Swaps in a minibinder against a Micrococcaceae endonuclease domain-containing protein

Target, an endonuclease domain-containing protein from Micrococcaceae: MTARAAVELLRPGVDSPPESRLRLLIHNAGLPEPEVNQWIAGPDGRAISRPDLQYRRLRIALEYEGEHHLLDPAQWHRDIERDDRLRQVGWVVLRFTKKHLRQENAPATVEKIRRTLLDRGWRPGQSV

Starting binder: MASKRERKSYRERILERFEALEKFAELLPRSYGLGPDDTKAILEAAKEYMKKKRELKKAGAYDELEKLYDEWVRELQRKLREWLEKPDQ

Backbone model:
């Protein structure tokens, strides 16, 4: 009894990868479940990107960016090229940082994702 | 004999880096969901850097263009670092 209760009190987010914490945030907000770590291909069948999370039908990609990546100009260049290719085939890319995962910022982060879902044609009660 | 390659000129490389940096600065606020004040600051700075780039390119001052590029990178890094740490209001 006590050991089982202690296990259930494990704190996700302390040891969870940030991508998993982003997925949990989406789940707890009641938003549709995204696909995890799936490749996106262009019309020619060539791979473009494998985002952390995505809504394939709505063409929304979600990426977590660590601070080192965020501040690295070499990574900016690579991200632009990949995002341009995705945009040309109708995808939007949202990037999230540790700031977006902080508890005080979670409502705004959820609202950004919800707005993007709505703008791309999702309506509450629909699956994705 | 086949030399390693021509030189995609030093000038071409600098201009390509500016174009990529301009694209990044334009996409960054929406991609990361910056607030209105941070968005305005980044986009207004981008306009000023592109204006200076145009003037230096016209003058053929490509060493100064490279310095301007480095300055813009440092400014973006500073703004992103500040944004990352400040409370969202």
């Amino acid at each position: 009894m006590t050991a089982r209760a202690a296990v259930e009190l494990l704190r996700p987010g302390v040891d969870s990868p940030p991508e998993s914490r982003l997925r949990l945030l989406i789940h707890n907000a009641g938003l549709p479940e995204p696909e995890v770590n799936q490749w996106i291909a262009g019309p020619d069948g060539r791979a473009i990107s494998r985002p952390d999370l995505q809504y394939r039908r709505l063409r929304i990609a979600l990426e977590y960016e660590g601070e080192h990546h965020l501040l690295d100009p070499a990574q900016w260049h690579r991200d632009i090229e990949r995002d341009d290719r995705l945009r040309q085939v109708g995808w939007v890319v949202l990037r999230f940082t540790k700031k977006h995962l902080r508890q005080e910022n979670a409502p705004a982060t959820v609202e950004k994702i919800r707005r993007t879902l709505l703008d791309r044609g999702w309506r509450p009660g629909q699956s994705v | 004999m086949a030399s390693k390659r021509e030189r995609k000129s030093y000038r071409e490389r600098i201009l390509e880096r500016f174009e990529a940096l301009e694209k990044f600065a334009e996409l960054l606020p929406r991609s990361y969901g910056l607030g209105p004040d941070d968005t305005k600051a980044i986009l207004e700075a981008a306009k000023e850097y592109m204006k200076k780039k145009r003037e230096l390119k016209k003058a053929g001052a490509y060493d100064e263009l490279e310095k301007l590029y480095d300055e813009w990178v440092r400014e973006l890094q500073r703004k992103l670092r500040e944004w990352l740490e400040k409370p969202d209001q």

All structures and binding outcomes here come from computer prediction, and none has been measured.

Trial 1. What does p.Val73Met, in binder helix 3, do to the starting design? Result: It is predicted to bind better and becomes the current lead. Methionine keeps valine's contacts with target Pro73 and Trp76 and also reaches Ile80, so its length probably suits this nonpolar patch. Binder helix 1 adjusts too: Phe24 gains target Asp83 and Leu28 gains Trp76, while Leu21 leaves Trp76.

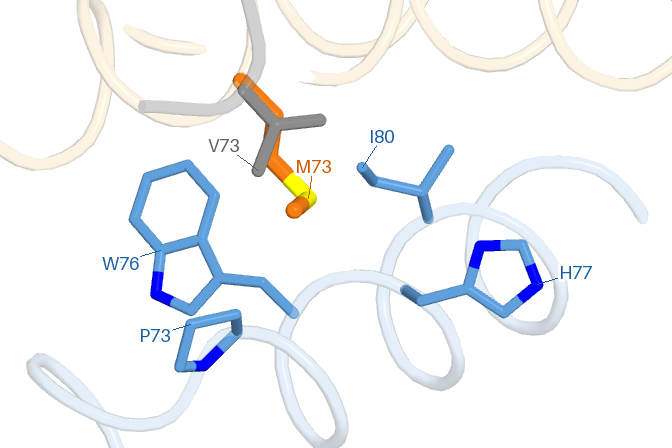
Binder p.Val73Met beside target Pro73, Trp76, His77 and Ile80, with the old side chain gray, the new one orange and target residues blue. Dashes in these pictures mark polar contacts in a single prediction; the text counts only contacts that most of the models share.

Trial 2. How does p.Leu28Val, in helix 1, compare with the current lead? Result: Predicted binding is far worse. Leucine rests against target Trp76, whereas valine makes no lasting contact, probably because it is too short to reach the ring.

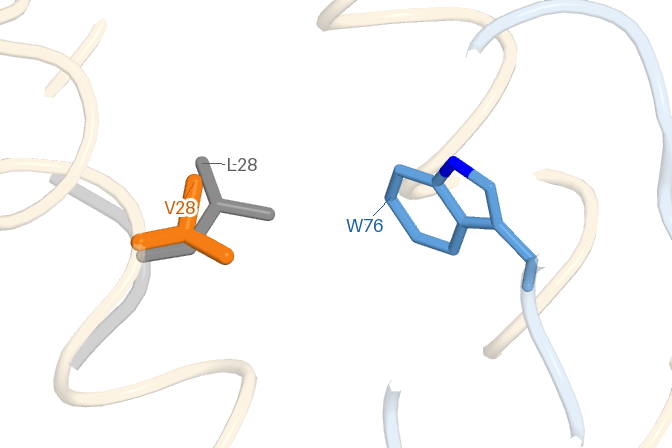
Binder p.Leu28Val with target Trp76.

Trial 3. What follows from p.Ala20Pro, in helix 1? Result: The variant is predicted to bind far worse. Alanine lies against target Asp84, but proline meets His77, and binder Phe24 and Leu28 lose target Asp83 and Trp76, respectively. Proline may distort the helix or simply take up too much room.

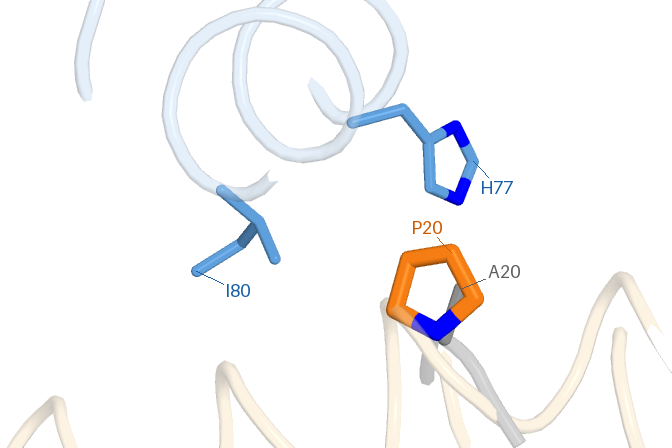
Binder p.Ala20Pro with target His77 and Ile80.

Trial 4. How does p.Ser31Thr/p.Gln77Met, in helices 1 and 3, fare? Result: Together the swaps are predicted to bind far worse. Thr31 keeps serine's backbone pairing with target Arg95 but drops its hydrogen bonds to Val93 and Lys112. Met77 trades a hydrogen bond to the target's Leu70 backbone for wider nonpolar contact. Binder Phe24 also loses target Asp83, and Leu28 loses Trp76. Neither swap can be blamed individually.

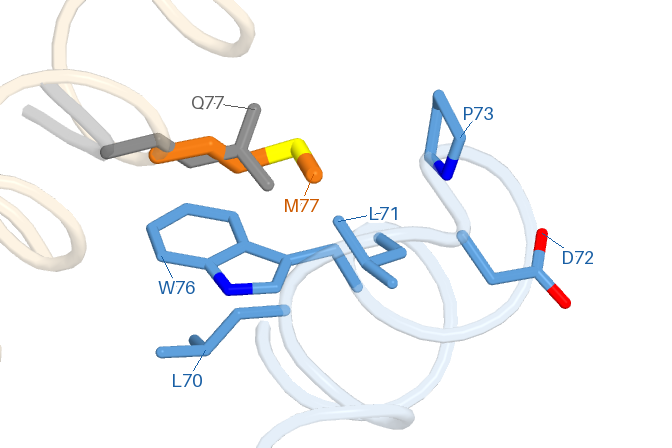
Binder p.Gln77Met with target Leu70, Leu71, Pro73 and Trp76.

Trial 5. What about p.Phe24Leu/p.Lys86Ser, in helix 1 and the tail? Result: The prediction is for far worse binding. Leu24 retains target Trp76 and Ile80 but lacks phenylalanine's contact with Asp83. Ser86 keeps the backbone hydrogen bond to target Lys99 and also bonds through its side chain. Losing the broad ring is a plausible cause, though the pair leaves this open.

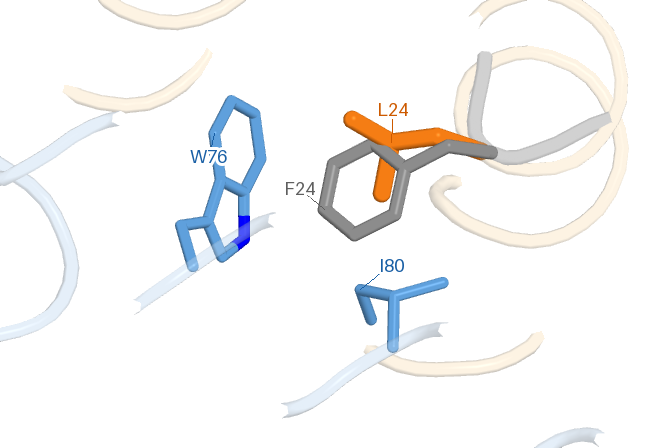
Binder p.Phe24Leu with target Trp76 and Ile80.

Trial 6. What is the effect of p.Lys23Arg/p.Arg30Pro, both in helix 1? Result: This design is predicted to bind far worse. Position 23 moves from target Arg87 to Ile80 and Asp84, forming a salt bridge with the latter. Pro30 gives up arginine's salt bridge to target Asp119. Proline also lacks the backbone hydrogen that helices rely on, which may outweigh any gain.

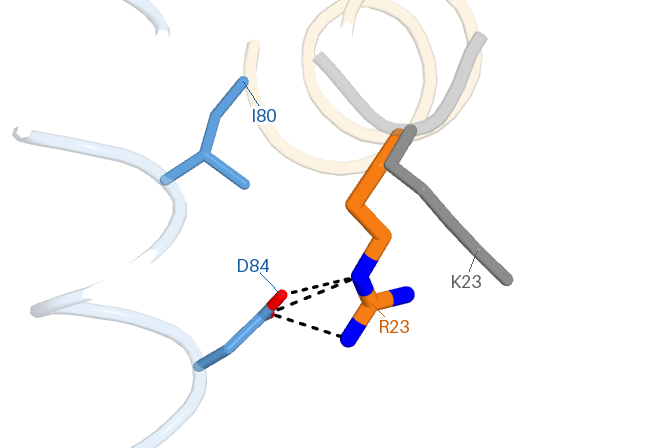
Binder p.Lys23Arg with target Ile80 and Asp84.

Trial 7. How does p.Gly33Pro/p.Gln89Ala, after helix 1 and at the tail's end, perform? Result: Binding is predicted to be far worse, with no reliable placement on the target. Gly33 and Gln89 only graze target Lys112 and Asn105, respectively, so contacts explain little. Proline may forbid a turn that glycine allows.

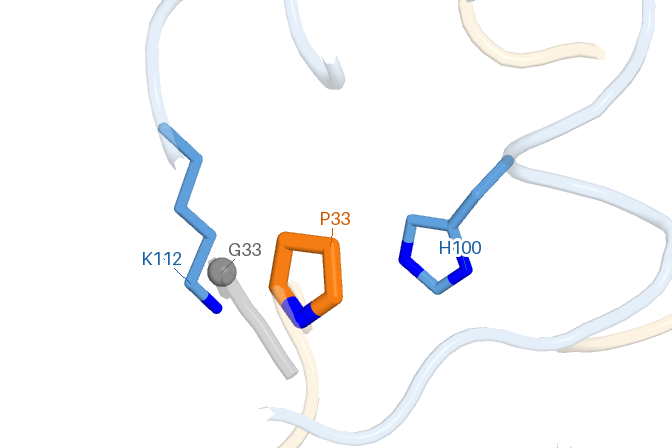
Binder p.Gly33Pro with target His100 and Lys112.

Trial 8. What happens with p.Arg17Thr/p.Trp83Asp, in helices 1 and 3? Result: It is predicted to bind far worse, and its position becomes uncertain. Binder Arg17 hardly meets the target, whereas Trp83 lies against target Lys99 and His100. Replacing that large ring with a small charged group is the likelier cause, though it is not tested alone.

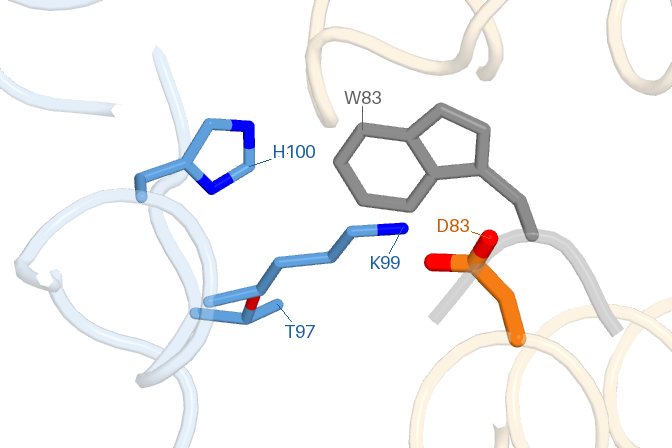
Binder p.Trp83Asp with target Thr97, Lys99 and His100.

Trial 9. Where does p.Ser31Thr/p.Leu84Ile, in helices 1 and 3, leave the design? Result: Predicted to bind better, it becomes the current lead. Thr31 keeps the backbone pairing with target Arg95 and settles against Leu94 and Arg95, probably helped by its extra methyl group. Ile84 retains target Leu70 and Thr97 and exchanges Lys99 for Lys98. Binder Glu85 gains a salt bridge to Lys98, though it nears the like-charged target Glu67. Given trial 4, threonine's value seems to depend on the accompanying swap.

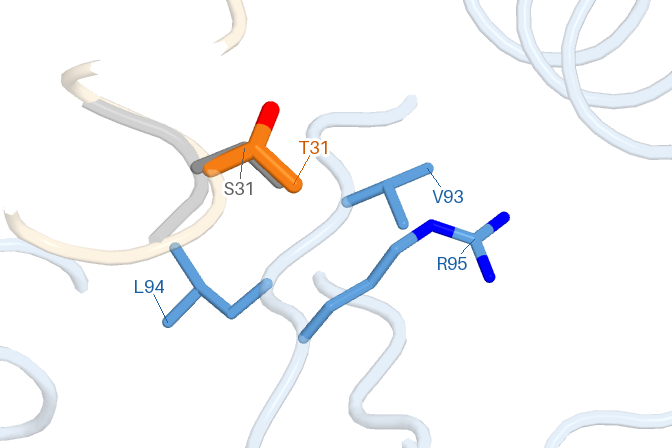
Binder p.Ser31Thr with target Val93, Leu94 and Arg95.

Trial 10. What does p.Asp88Ser do in the tail? Result: It is predicted to bind about equally well, and the current lead stays. Aspartate forms a salt bridge with target Lys99 but sits near the negative Glu104; serine instead hydrogen-bonds to Asn105. The lost attraction and relieved repulsion may cancel.

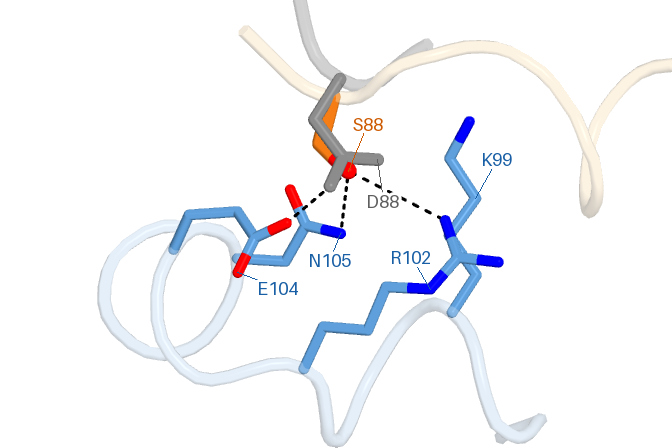
Binder p.Asp88Ser with target Lys99, Glu104 and Asn105.

Trial 11. How does p.Ala20Leu, in helix 1, compare? Result: Leucine is predicted to bind far worse. It meets target His77 and Ile80 instead of Asp84. As with proline, binder Phe24 loses target Asp83 and Leu28 loses Trp76, despite new contacts elsewhere. Both outcomes suggest that a small residue here lets helix 1 seat closely.

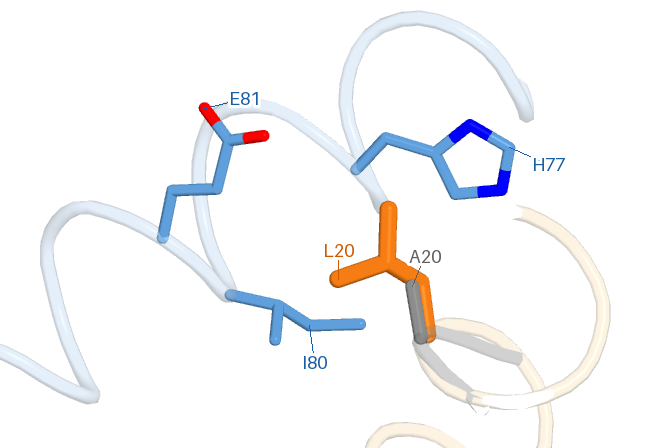
Binder p.Ala20Leu with target His77, Ile80 and Glu81.

Trial 12. What comes of p.Gln77Met/p.Arg81His, both in helix 3? Result: The pair is predicted to bind better and is carried forward as the current lead. Met77 gives up glutamine's hydrogen bond to the target's Leu70 backbone, keeps Trp76 and adds Leu71 and Pro73. His81 touches target Leu71, as arginine does. Methionine plausibly suits this greasy surface, but it also features in trial 4, and the credit cannot be divided.

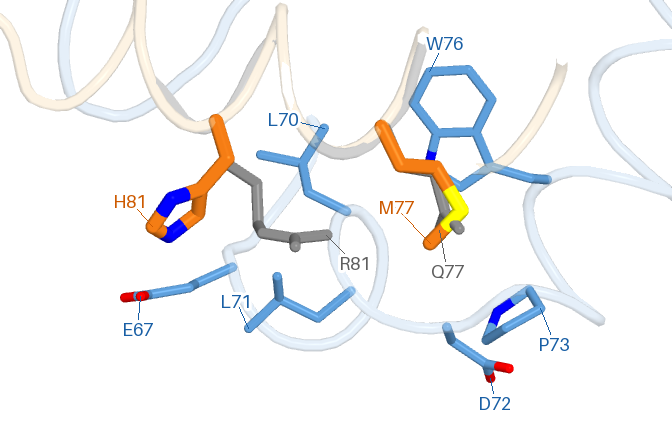
Binder p.Gln77Met/p.Arg81His with target Leu70, Leu71, Pro73 and Trp76.

Trial 13. How does p.Leu28Arg/p.Tyr69Lys, in helices 1 and 3, fare? Result: Far worse binding is predicted, without a dependable arrangement of the complex. In the current lead, Leu28 touches target Trp76, and Tyr69 rests against and hydrogen-bonds to target His77. Flexible, charged side chains probably replace these contacts poorly, and either swap could be responsible.

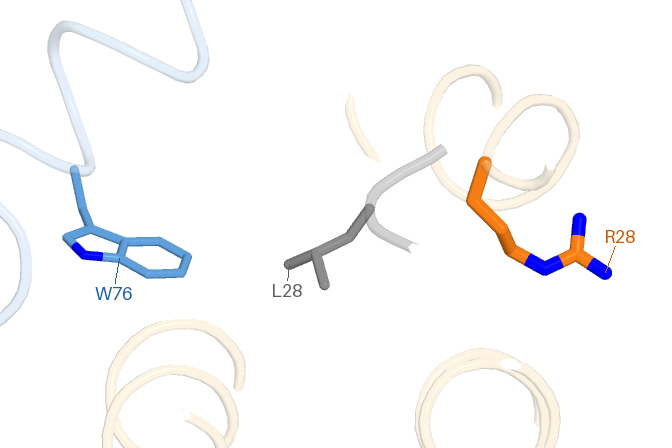
Binder p.Leu28Arg, laid onto the earlier pose, with target Trp76.

Trial 14. What follows from p.Tyr32Asn, at the end of helix 1? Result: The design is predicted to bind far worse and cannot be placed with confidence. Tyrosine lies against target Glu65, Arg95 and Thr97 and hydrogen-bonds to Glu65. Asparagine is also polar but probably too short to fill that space, which marks Tyr32 as a likely anchor.

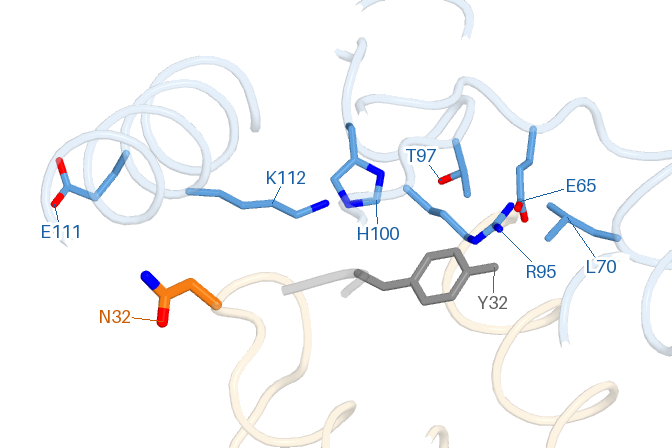
Binder p.Tyr32Asn, laid onto the earlier pose, with target Glu65, Arg95, Thr97 and His100.

Trial 15. What is the effect of p.Arg30Glu, in helix 1? Result: Predicted binding is essentially unchanged, so the swap is not kept. Arginine now only brushes target Leu94 and Lys112, while glutamate bonds to Lys112 through its backbone. Charge seems to matter little here.

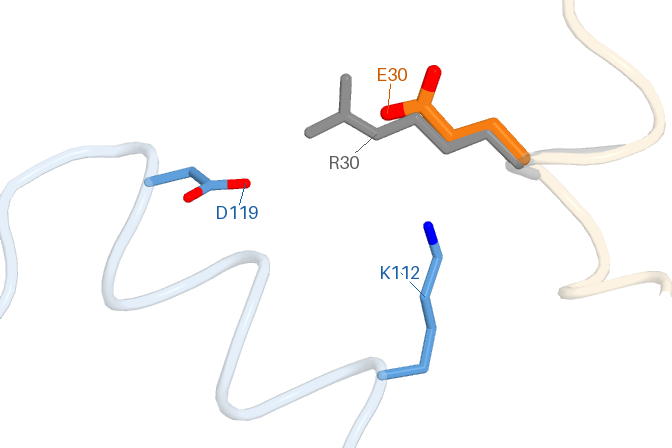
Binder p.Arg30Glu with target Lys112 and Asp119.

Trial 16. What about p.Thr31Asn/p.Leu76Phe, in helices 1 and 3? Result: This variant is predicted to bind far worse, with no trustworthy pose. In the current lead, Thr31 fits against target Leu94 and Arg95, and Leu76 against target Trp76. Asparagine may fit the strand poorly, or phenylalanine may crowd the tryptophan.

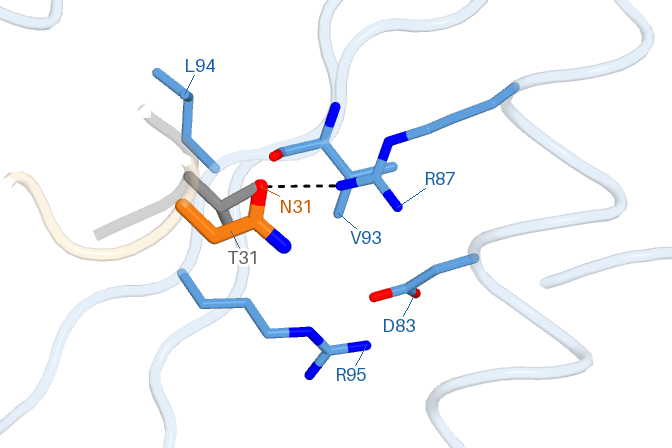
Binder p.Thr31Asn with target Val93, Leu94 and Arg95.

Trial 17. How does p.Asp88Ala, in the tail, perform? Result: It is predicted to bind much like the current lead, which remains in place. Aspartate now only skims target Lys99, and alanine skims Glu104 and Asn105. Together with trial 10, this suggests that position 88 contributes little.

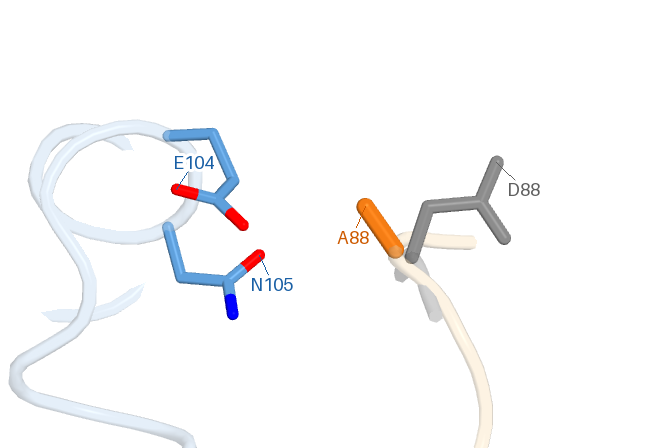
Binder p.Asp88Ala with target Glu104 and Asn105.

Trial 18. What happens with p.Leu76Tyr/p.Met77Gln, both in helix 3? Result: The pair is predicted to bind worse. Tyr76 touches target Trp76, as leucine does. Gln77 regains the hydrogen bond to the target's Leu70 backbone but loses Pro73. Added bulk at 76 or reduced nonpolar contact at 77 could explain the decline.

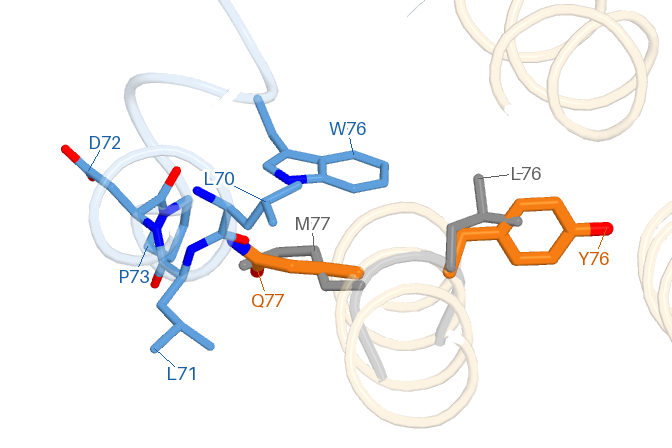
Binder p.Leu76Tyr/p.Met77Gln with target Leu70, Leu71, Pro73 and Trp76.

The best design overall comes from trial 12 and carries p.Ser31Thr/p.Val73Met/p.Gln77Met/p.Arg81His/p.Leu84Ile. It is predicted to bind far better than the start, with a confidently modelled interface.

Final binder: MASKRERKSYRERILERFEALEKFAELLPRTYGLGPDDTKAILEAAKEYMKKKRELKKAGAYDELEKLYDEWMRELMRKLHEWIEKPDQ

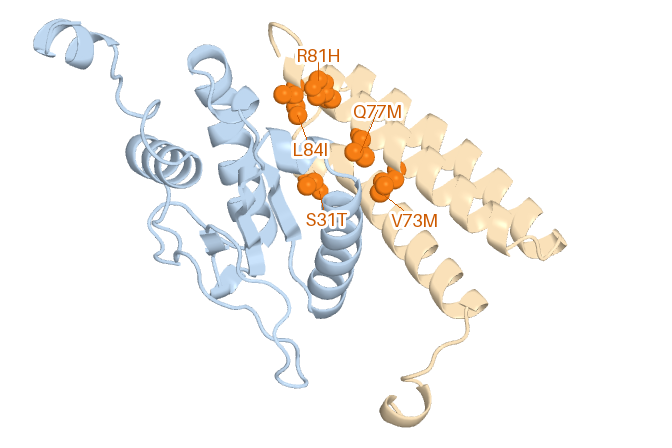
The final complex, with the target pale blue, the binder pale orange and the side chains that differ from the start as orange spheres.

For this target, the predictions favor nonpolar cover over Trp76 and neighboring Leu71, Pro73 and Ile80, supplied by binder Phe24, Leu28, Met73, Leu76, Met77 and Leu80. Single swaps support a long side chain at 73, leucine's reach at 28 and a small residue at 20. Along the target's strand and the following residues, they favor binder Tyr32 against Glu65, Arg95 and Thr97. Paired swaps give less certain support to Thr31 beside target Arg95, Ile84 against Leu70 and Thr97, and Trp83 against Lys99 and His100.

The predictions disfavor enlarging binder Ala20 or shortening Leu28 or Tyr32. Prolines in or just after helix 1, charges at 28, 69 or 83, and aromatic rings at 76 also accompany worse predicted binding, mostly in paired swaps. Charge at binder positions 30 and 88 appears to matter little.